Researcher: The target is the UPF0235 protein DRQ03_05685, or possibly one domain of it, and the design is a 92-residue minibinder.

Target sequence: MSVKLRIKVLPGKKQNKIEISGEEIKISIKEPAREGMANKAVIELISRKLKIPKSSVIILHGLKSRNKVIHIEGIDGKDEILRRLVN

Starting binder: HRLSREELKRRARVAKRRFERLAREFEAAGAAAQAINQARLSAAYLNEHLQAGEVPQDVLEESEELHRKLARLLRRIELGEEAVFAVLDSMQ

Backbone model:
């Protein structure tokens, strides 16, 4: 079972942070807006917060955009994922 | 250039099948789970759009570009030119 998340990435911030406000997920990362660095940082942060392998975090769309669609494998239920991301 | 709805669907069906084949080829080549998962999930994502009857052009075009990049990675792995863990670099 899998969940898709729509996120907005904010690169070049002072610290890594995940903020959820209503339907919006914002992910701040320290890495700059250079495409490959930002994507890697996003995958690593989500993997760490959810305690799942990086291979279970897949960018489905938005590789060159701050607005991304992310696939999460191995956790059933969007509510559970969201709880873990903000904890 | 805007593509017609029918052309978007046709190209998405082709891209979906190409990702499905690529996933099998990555698996046979012993590629990392990340590469196998990317190919499988990219195919599934295109399939979701096909089942919904709408394939956004940006989704199709990004998928086709991603497939080209991952196919080049597979070729390098098969020729012994690249380590299996280089998948993340190819997604840049």

What is the site like?

Modeller: It combines an exposed strand, including target I58 to H61, with the following loop and nearby lysines. The starting binder meets it with helices 2 and 3. All structures and outcomes here are computed, not measured.

Researcher: Does changing the binder's E to M at position 62 and Q to L at position 92 improve binding?

Modeller: No, a large predicted regression, with no reliable placement on the target. Binder E62 had hydrogen-bonded to target H61 and the backbone of G62 and L63, which methionine's side chain cannot do. Q92 only grazed the target, so position 62 is the likelier cause.

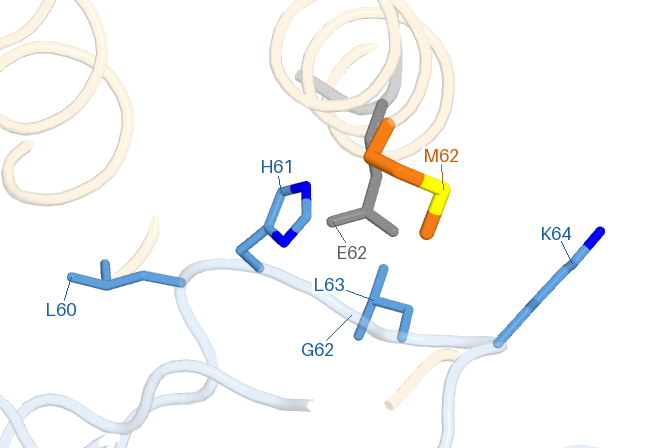
E to M at position 62 near target H61, G62 and L63, with the old side chain gray, the new one orange and target residues blue. These views use one predicted model apiece and draw its polar contacts as dashes; the text goes by what most predictions agree on, which may be fewer bonds.

Researcher: What is expected from Q to L at position 34 with E to D at position 48?

Modeller: Probably much weaker binding. Leucine still touches target S55 but loses the hydrogen bond to its backbone. The shorter aspartate keeps the salt bridge to target K4. Neither mutation can be blamed separately.

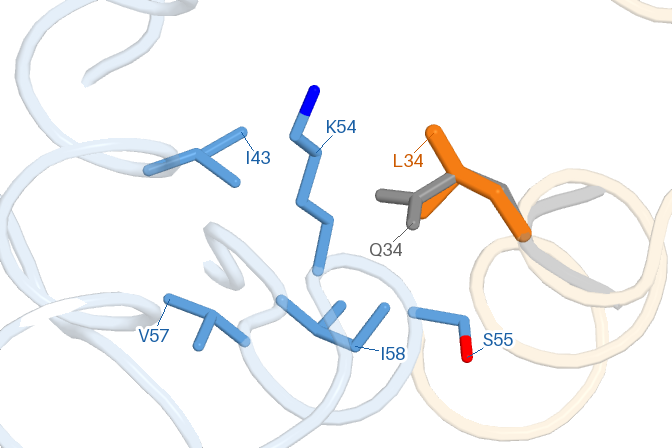
Q to L at position 34 beside target K54, S55 and V57.

Researcher: How do you rate A to E at position 44, N to D at position 47 and E to P at position 78?

Modeller: The combination helps predicted binding and becomes the baseline. None of these positions has lasting target contact, before or after. Elsewhere, binder E81 and E82 in helix 4 gain salt bridges to target K54 and K40, and binder Q34 bonds to target K54's backbone. Binder K69 also stops crowding the similarly charged target K64. Proline may stiffen the loop and position helix 4, but its effect is not isolated.

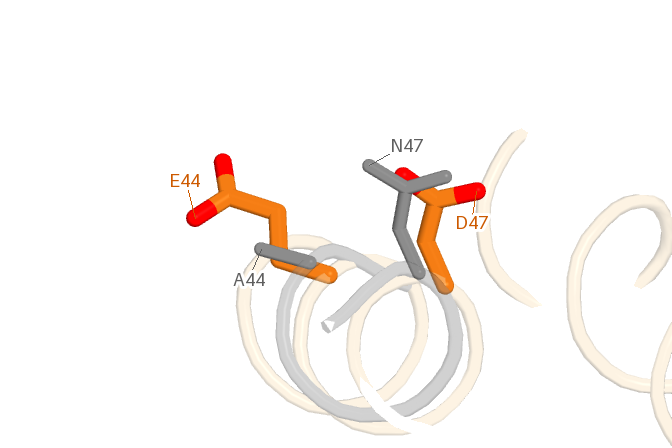
A to E at position 44 and N to D at position 47, with no target residue close enough to draw.

Researcher: Is D to E at position 58 with I to G at position 77 an improvement?

Modeller: Yes, a predicted improvement, and both carry into the baseline. The contacts do not explain it. Position 58 goes from hydrogen bonding with target H61 to merely brushing it, and binder Y45 loses target V69. Loop position 77 stays off the interface, though glycine might ease the turn.

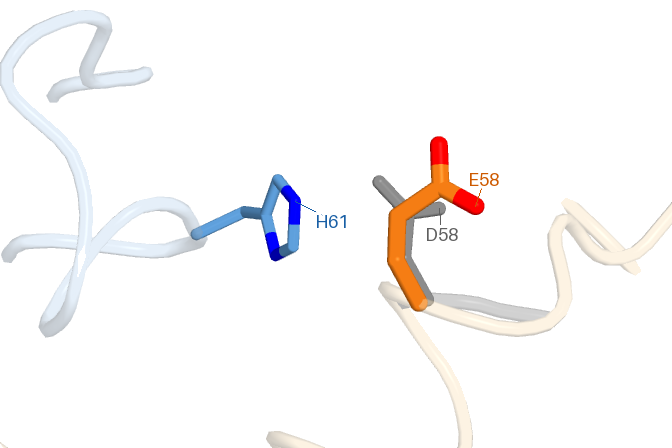
D to E at position 58 beside target H61.

Researcher: What should we expect from E to W at position 62 and E to R at position 65?

Modeller: Probably greatly diminished binding. Tryptophan rests against target L60 to G62 without glutamate's hydrogen bonds, and arginine forfeits the salt bridge to target K64. Binder L66 and L88 lose target L63, and binder D89 loses target M37, suggesting a wider disturbance.

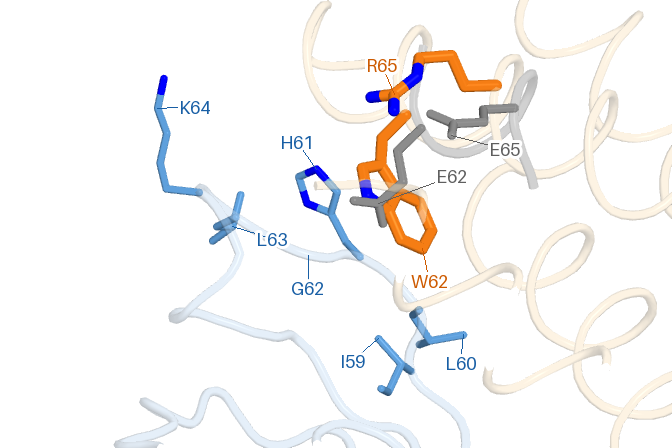
E to W at position 62 and E to R at position 65 near target I59 to K64.

Researcher: Rate Q to L at position 34, E to R at position 65 and F to M at position 85.

Modeller: Neutral in the prediction, so the baseline stays. Position 34 loses its backbone hydrogen bonds and position 65 its salt bridge, while methionine preserves phenylalanine's contacts with target K40, I43 and K54. Those polar links seem dispensable here, unless methionine compensates.

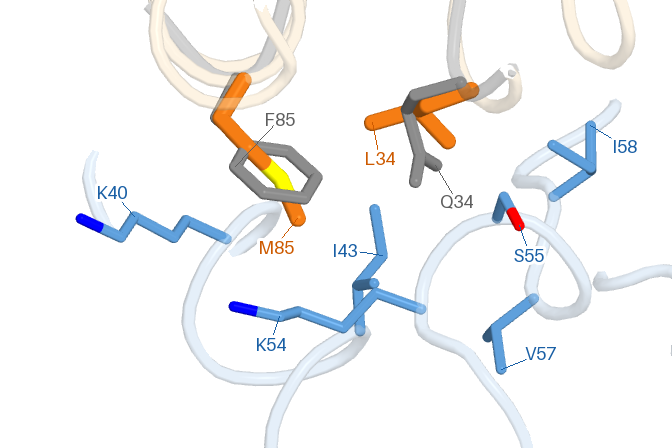
Q to L at position 34 and F to M at position 85 near target K40, I43, K54 and S55.

Researcher: Does binding improve with Y to N at position 45, E to D at position 62 and F to K at position 85?

Modeller: No, predicted binding falls sharply, and no dependable complex emerges. Asparagine removes the ring that covered target K4, L60 and H61, and aspartate shortens the reach toward the target loop. Lysine puts positive charge where phenylalanine met target K40 and K54. Any of these could contribute.

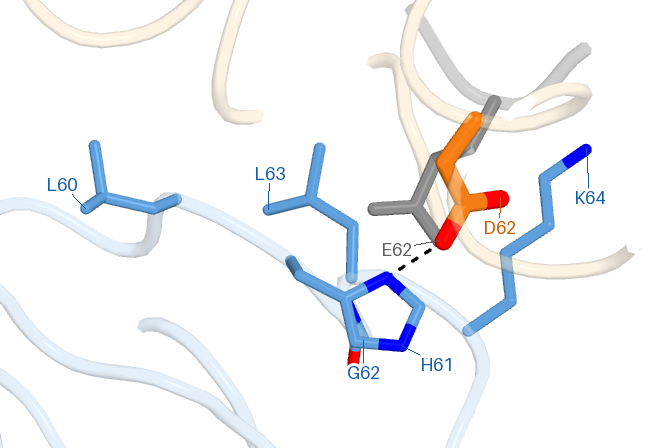
E to D at position 62 near target L60 to K64.

Researcher: What is the outlook for Y to M at position 45, E to L at position 62 and M to Y at position 91?

Modeller: Probably diminished binding. Methionine keeps target L60 and H61 but loses K4, while tyrosine at 91 retains target L63 and K64. Leucine touches only target K64, and the missing hydrogen bonds at 62 plausibly matter.

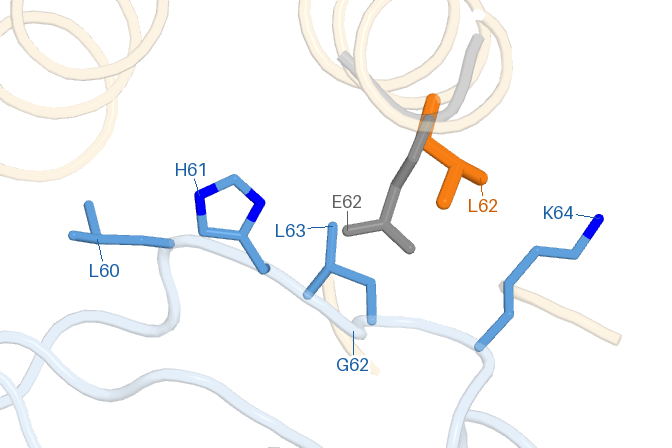
E to L at position 62 near target H61, L63 and K64.

Researcher: How does Q to K at position 34 with E to L at position 62 rate?

Modeller: It hurts predicted binding. Lysine still bonds to the backbone of target K54 and V57, though not S55. Leucine nestles against target H61, L63 and K64, suggesting that nonpolar contact cannot replace glutamate's hydrogen bonds.

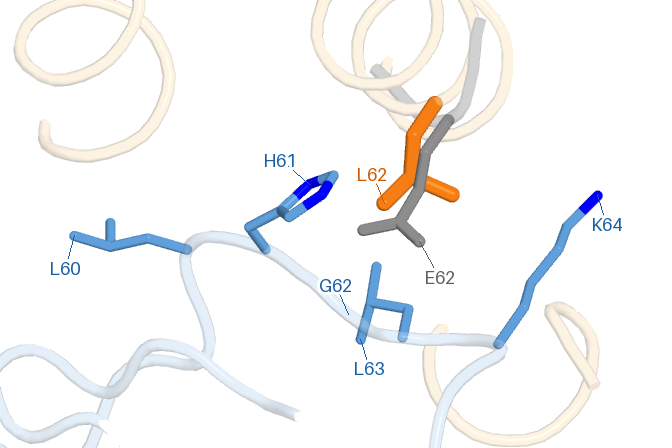
E to L at position 62 beside target L60 to K64.

Researcher: Is Q to M at position 38, F to W at position 85 and D to T at position 89 an improvement?

Modeller: No, a large predicted regression. Tryptophan keeps phenylalanine's partners, but methionine loses the hydrogen bond to target I59's backbone. Binder D89 had bonded to the backbone of target N39 and K40, whereas threonine only touches target G36. Binder E82's salt bridge also disappears.

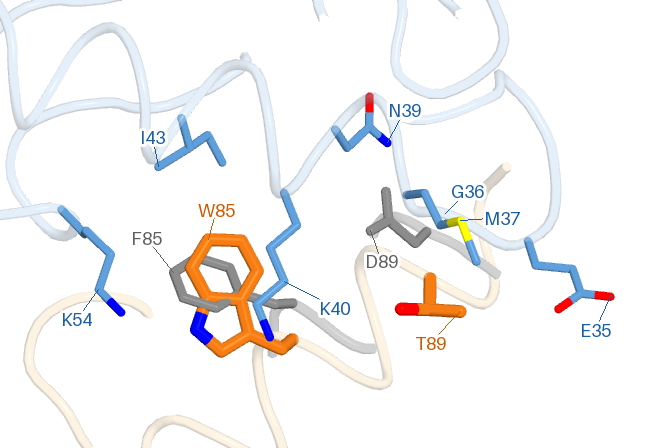
D to T at position 89 and F to W at position 85 near target G36, N39, K40, I43 and K54.

Researcher: What is expected from L to T at position 41, E to N at position 62 and D to E at position 89?

Modeller: Probably far weaker binding. Threonine still meets target I58 and H71, but asparagine only skims target H61 and K64. Glutamate at 89 loses aspartate's backbone bonds despite having the same charge, so side-chain length appears to matter there.

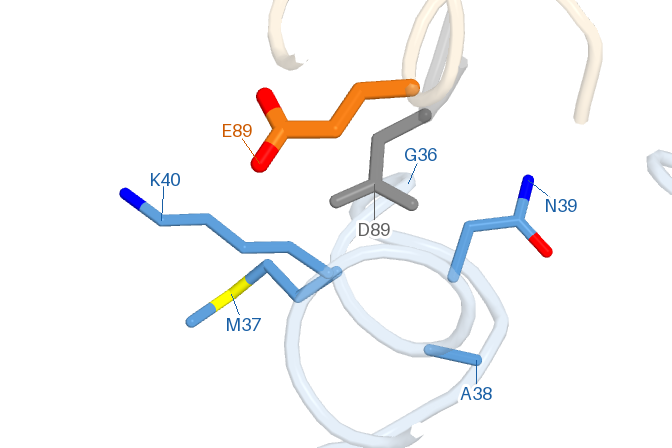
D to E at position 89 beside target G36 to K40.

Researcher: Rate Q to Y at position 34, Q to T at position 38 and E to D at position 62.

Modeller: The variant hurts predicted binding badly. Tyrosine spreads over more target surface, including I43 and I58, but threonine loses the bond to target I59. Aspartate trades glutamate's hydrogen bonds for a salt bridge with target K64. The new contacts apparently cannot offset the losses.

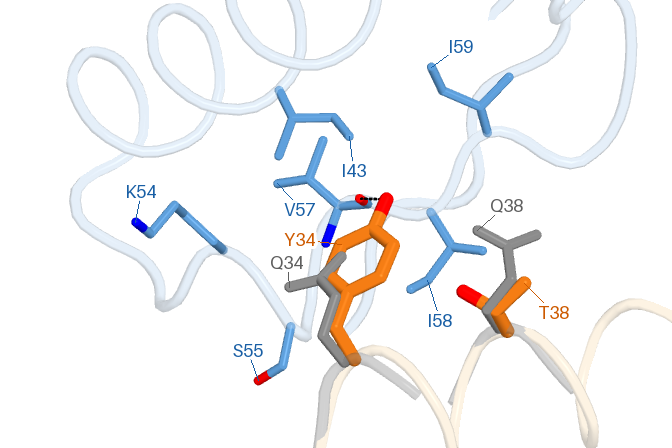
Q to Y at position 34 and Q to T at position 38 near target I43, S55, V57, I58 and I59.

Researcher: Does E to M at position 58 with L to D at position 66 improve binding?

Modeller: No, it is predicted to be far worse, with no trustworthy binding arrangement. Binder E58 hardly met target H61, whereas binder L66 lay against target L63. Placing a charge against that hydrophobic side chain is the likelier problem.

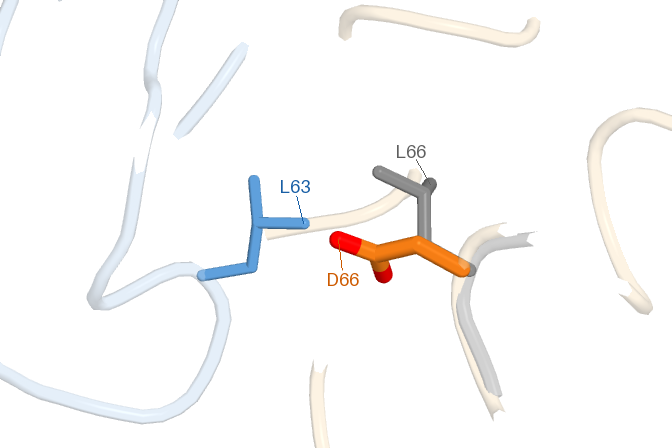
L to D at position 66 beside target L63, with the variant laid onto the earlier design's pose.

Researcher: What do you expect from E to H at position 58, E to D at position 62 and D to F at position 89?

Modeller: Probably much poorer binding. Histidine gains a hydrogen bond to target H61, but aspartate at 62 scarcely reaches the target loop. Phenylalanine touches target G36, N39 and K40 without bonding to the backbone, and binder E81 and E82 lose their salt bridges.

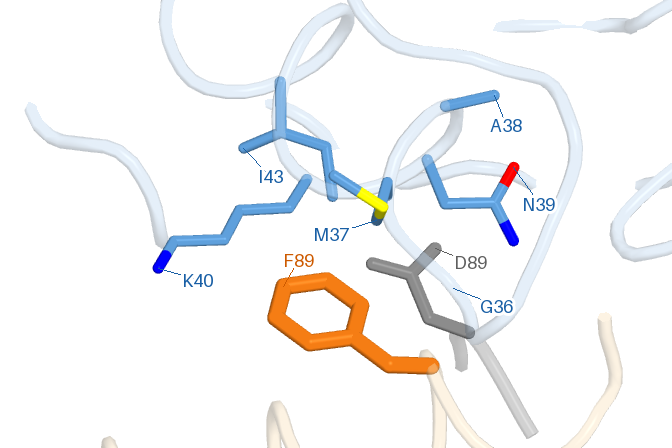
D to F at position 89 near target G36, N39 and K40.

Researcher: Rate Q to V at position 38 with D to A at position 89.

Modeller: It hurts predicted binding. Valine just grazes target I58, and alanine touches only target G36. Neither side chain can hydrogen-bond, so the links to the target backbone at I59, N39 and K40 vanish, which probably explains the decline.

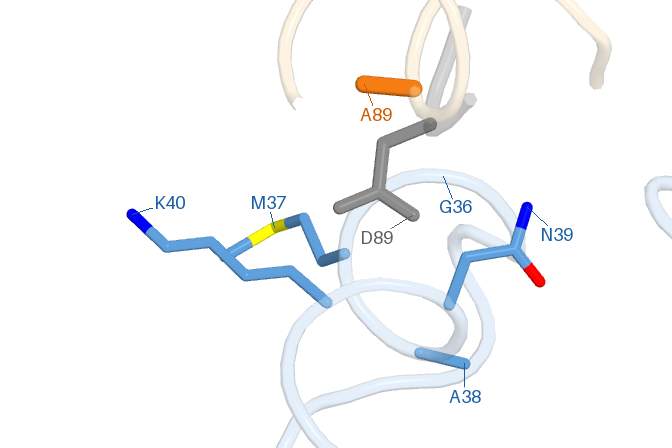
D to A at position 89 beside target G36 to K40.

Researcher: Is E to M at position 62 with E to R at position 65 an improvement?

Modeller: No, a predicted regression. Methionine contacts target H61 and L63 without hydrogen bonds, and arginine replaces attraction to target K64 with likely repulsion. That arginine was tolerated in another combination, which points more toward position 62.

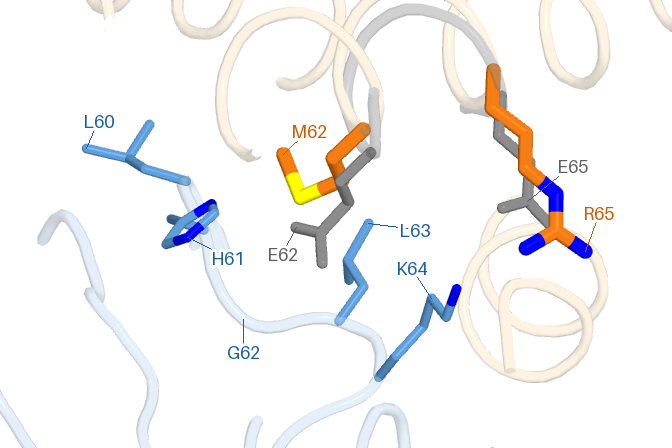
E to M at position 62 and E to R at position 65 near target H61, L63 and K64.

Researcher: Which design is best overall?

Modeller: The baseline carrying E44, D47, E58, G77 and P78, with far better predicted binding than the start and a confidently modelled interface.

Final binder: HRLSREELKRRARVAKRRFERLAREFEAAGAAAQAINQARLSAEYLDEHLQAGEVPQEVLEESEELHRKLARLLRRGPLGEEAVFAVLDSMQ

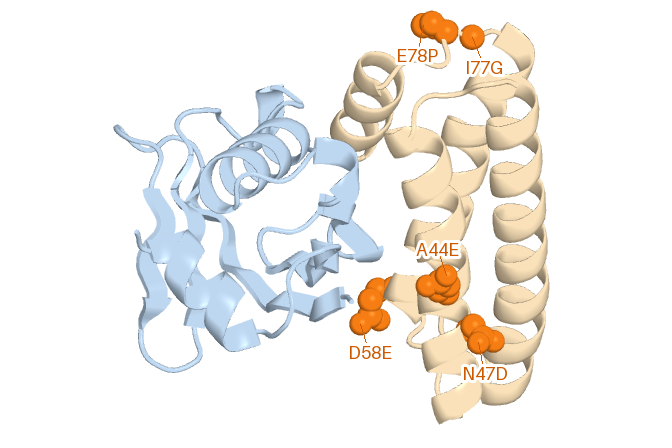
The final complex, with the target pale blue, the binder pale orange and side chains that differ from the start as orange spheres.

Researcher: What does this target want from a binder?

Modeller: The predictions favor polar side chains that reach its exposed backbone: binder E62 at target G62 and L63, binder Q38 at target I59, and binder D89 at target N39 and K40. Every variant replacing one of these fares worse, even with the same charge, though always alongside other mutations.

Around them, the predictions favor hydrophobic cover from binder L41, Y45 and L66, and phenylalanine or possibly methionine at 85. Glutamates at 48, 81 and 82 complement target lysines, while binder Q34 and E65 seem more negotiable. Avoid charge against target L63, and avoid trading the hydrogen bonds at binder positions 38, 62 and 89 for bulk. Positions off the interface also deserve attention, since both predicted gains include changes to the loop before binder helix 4.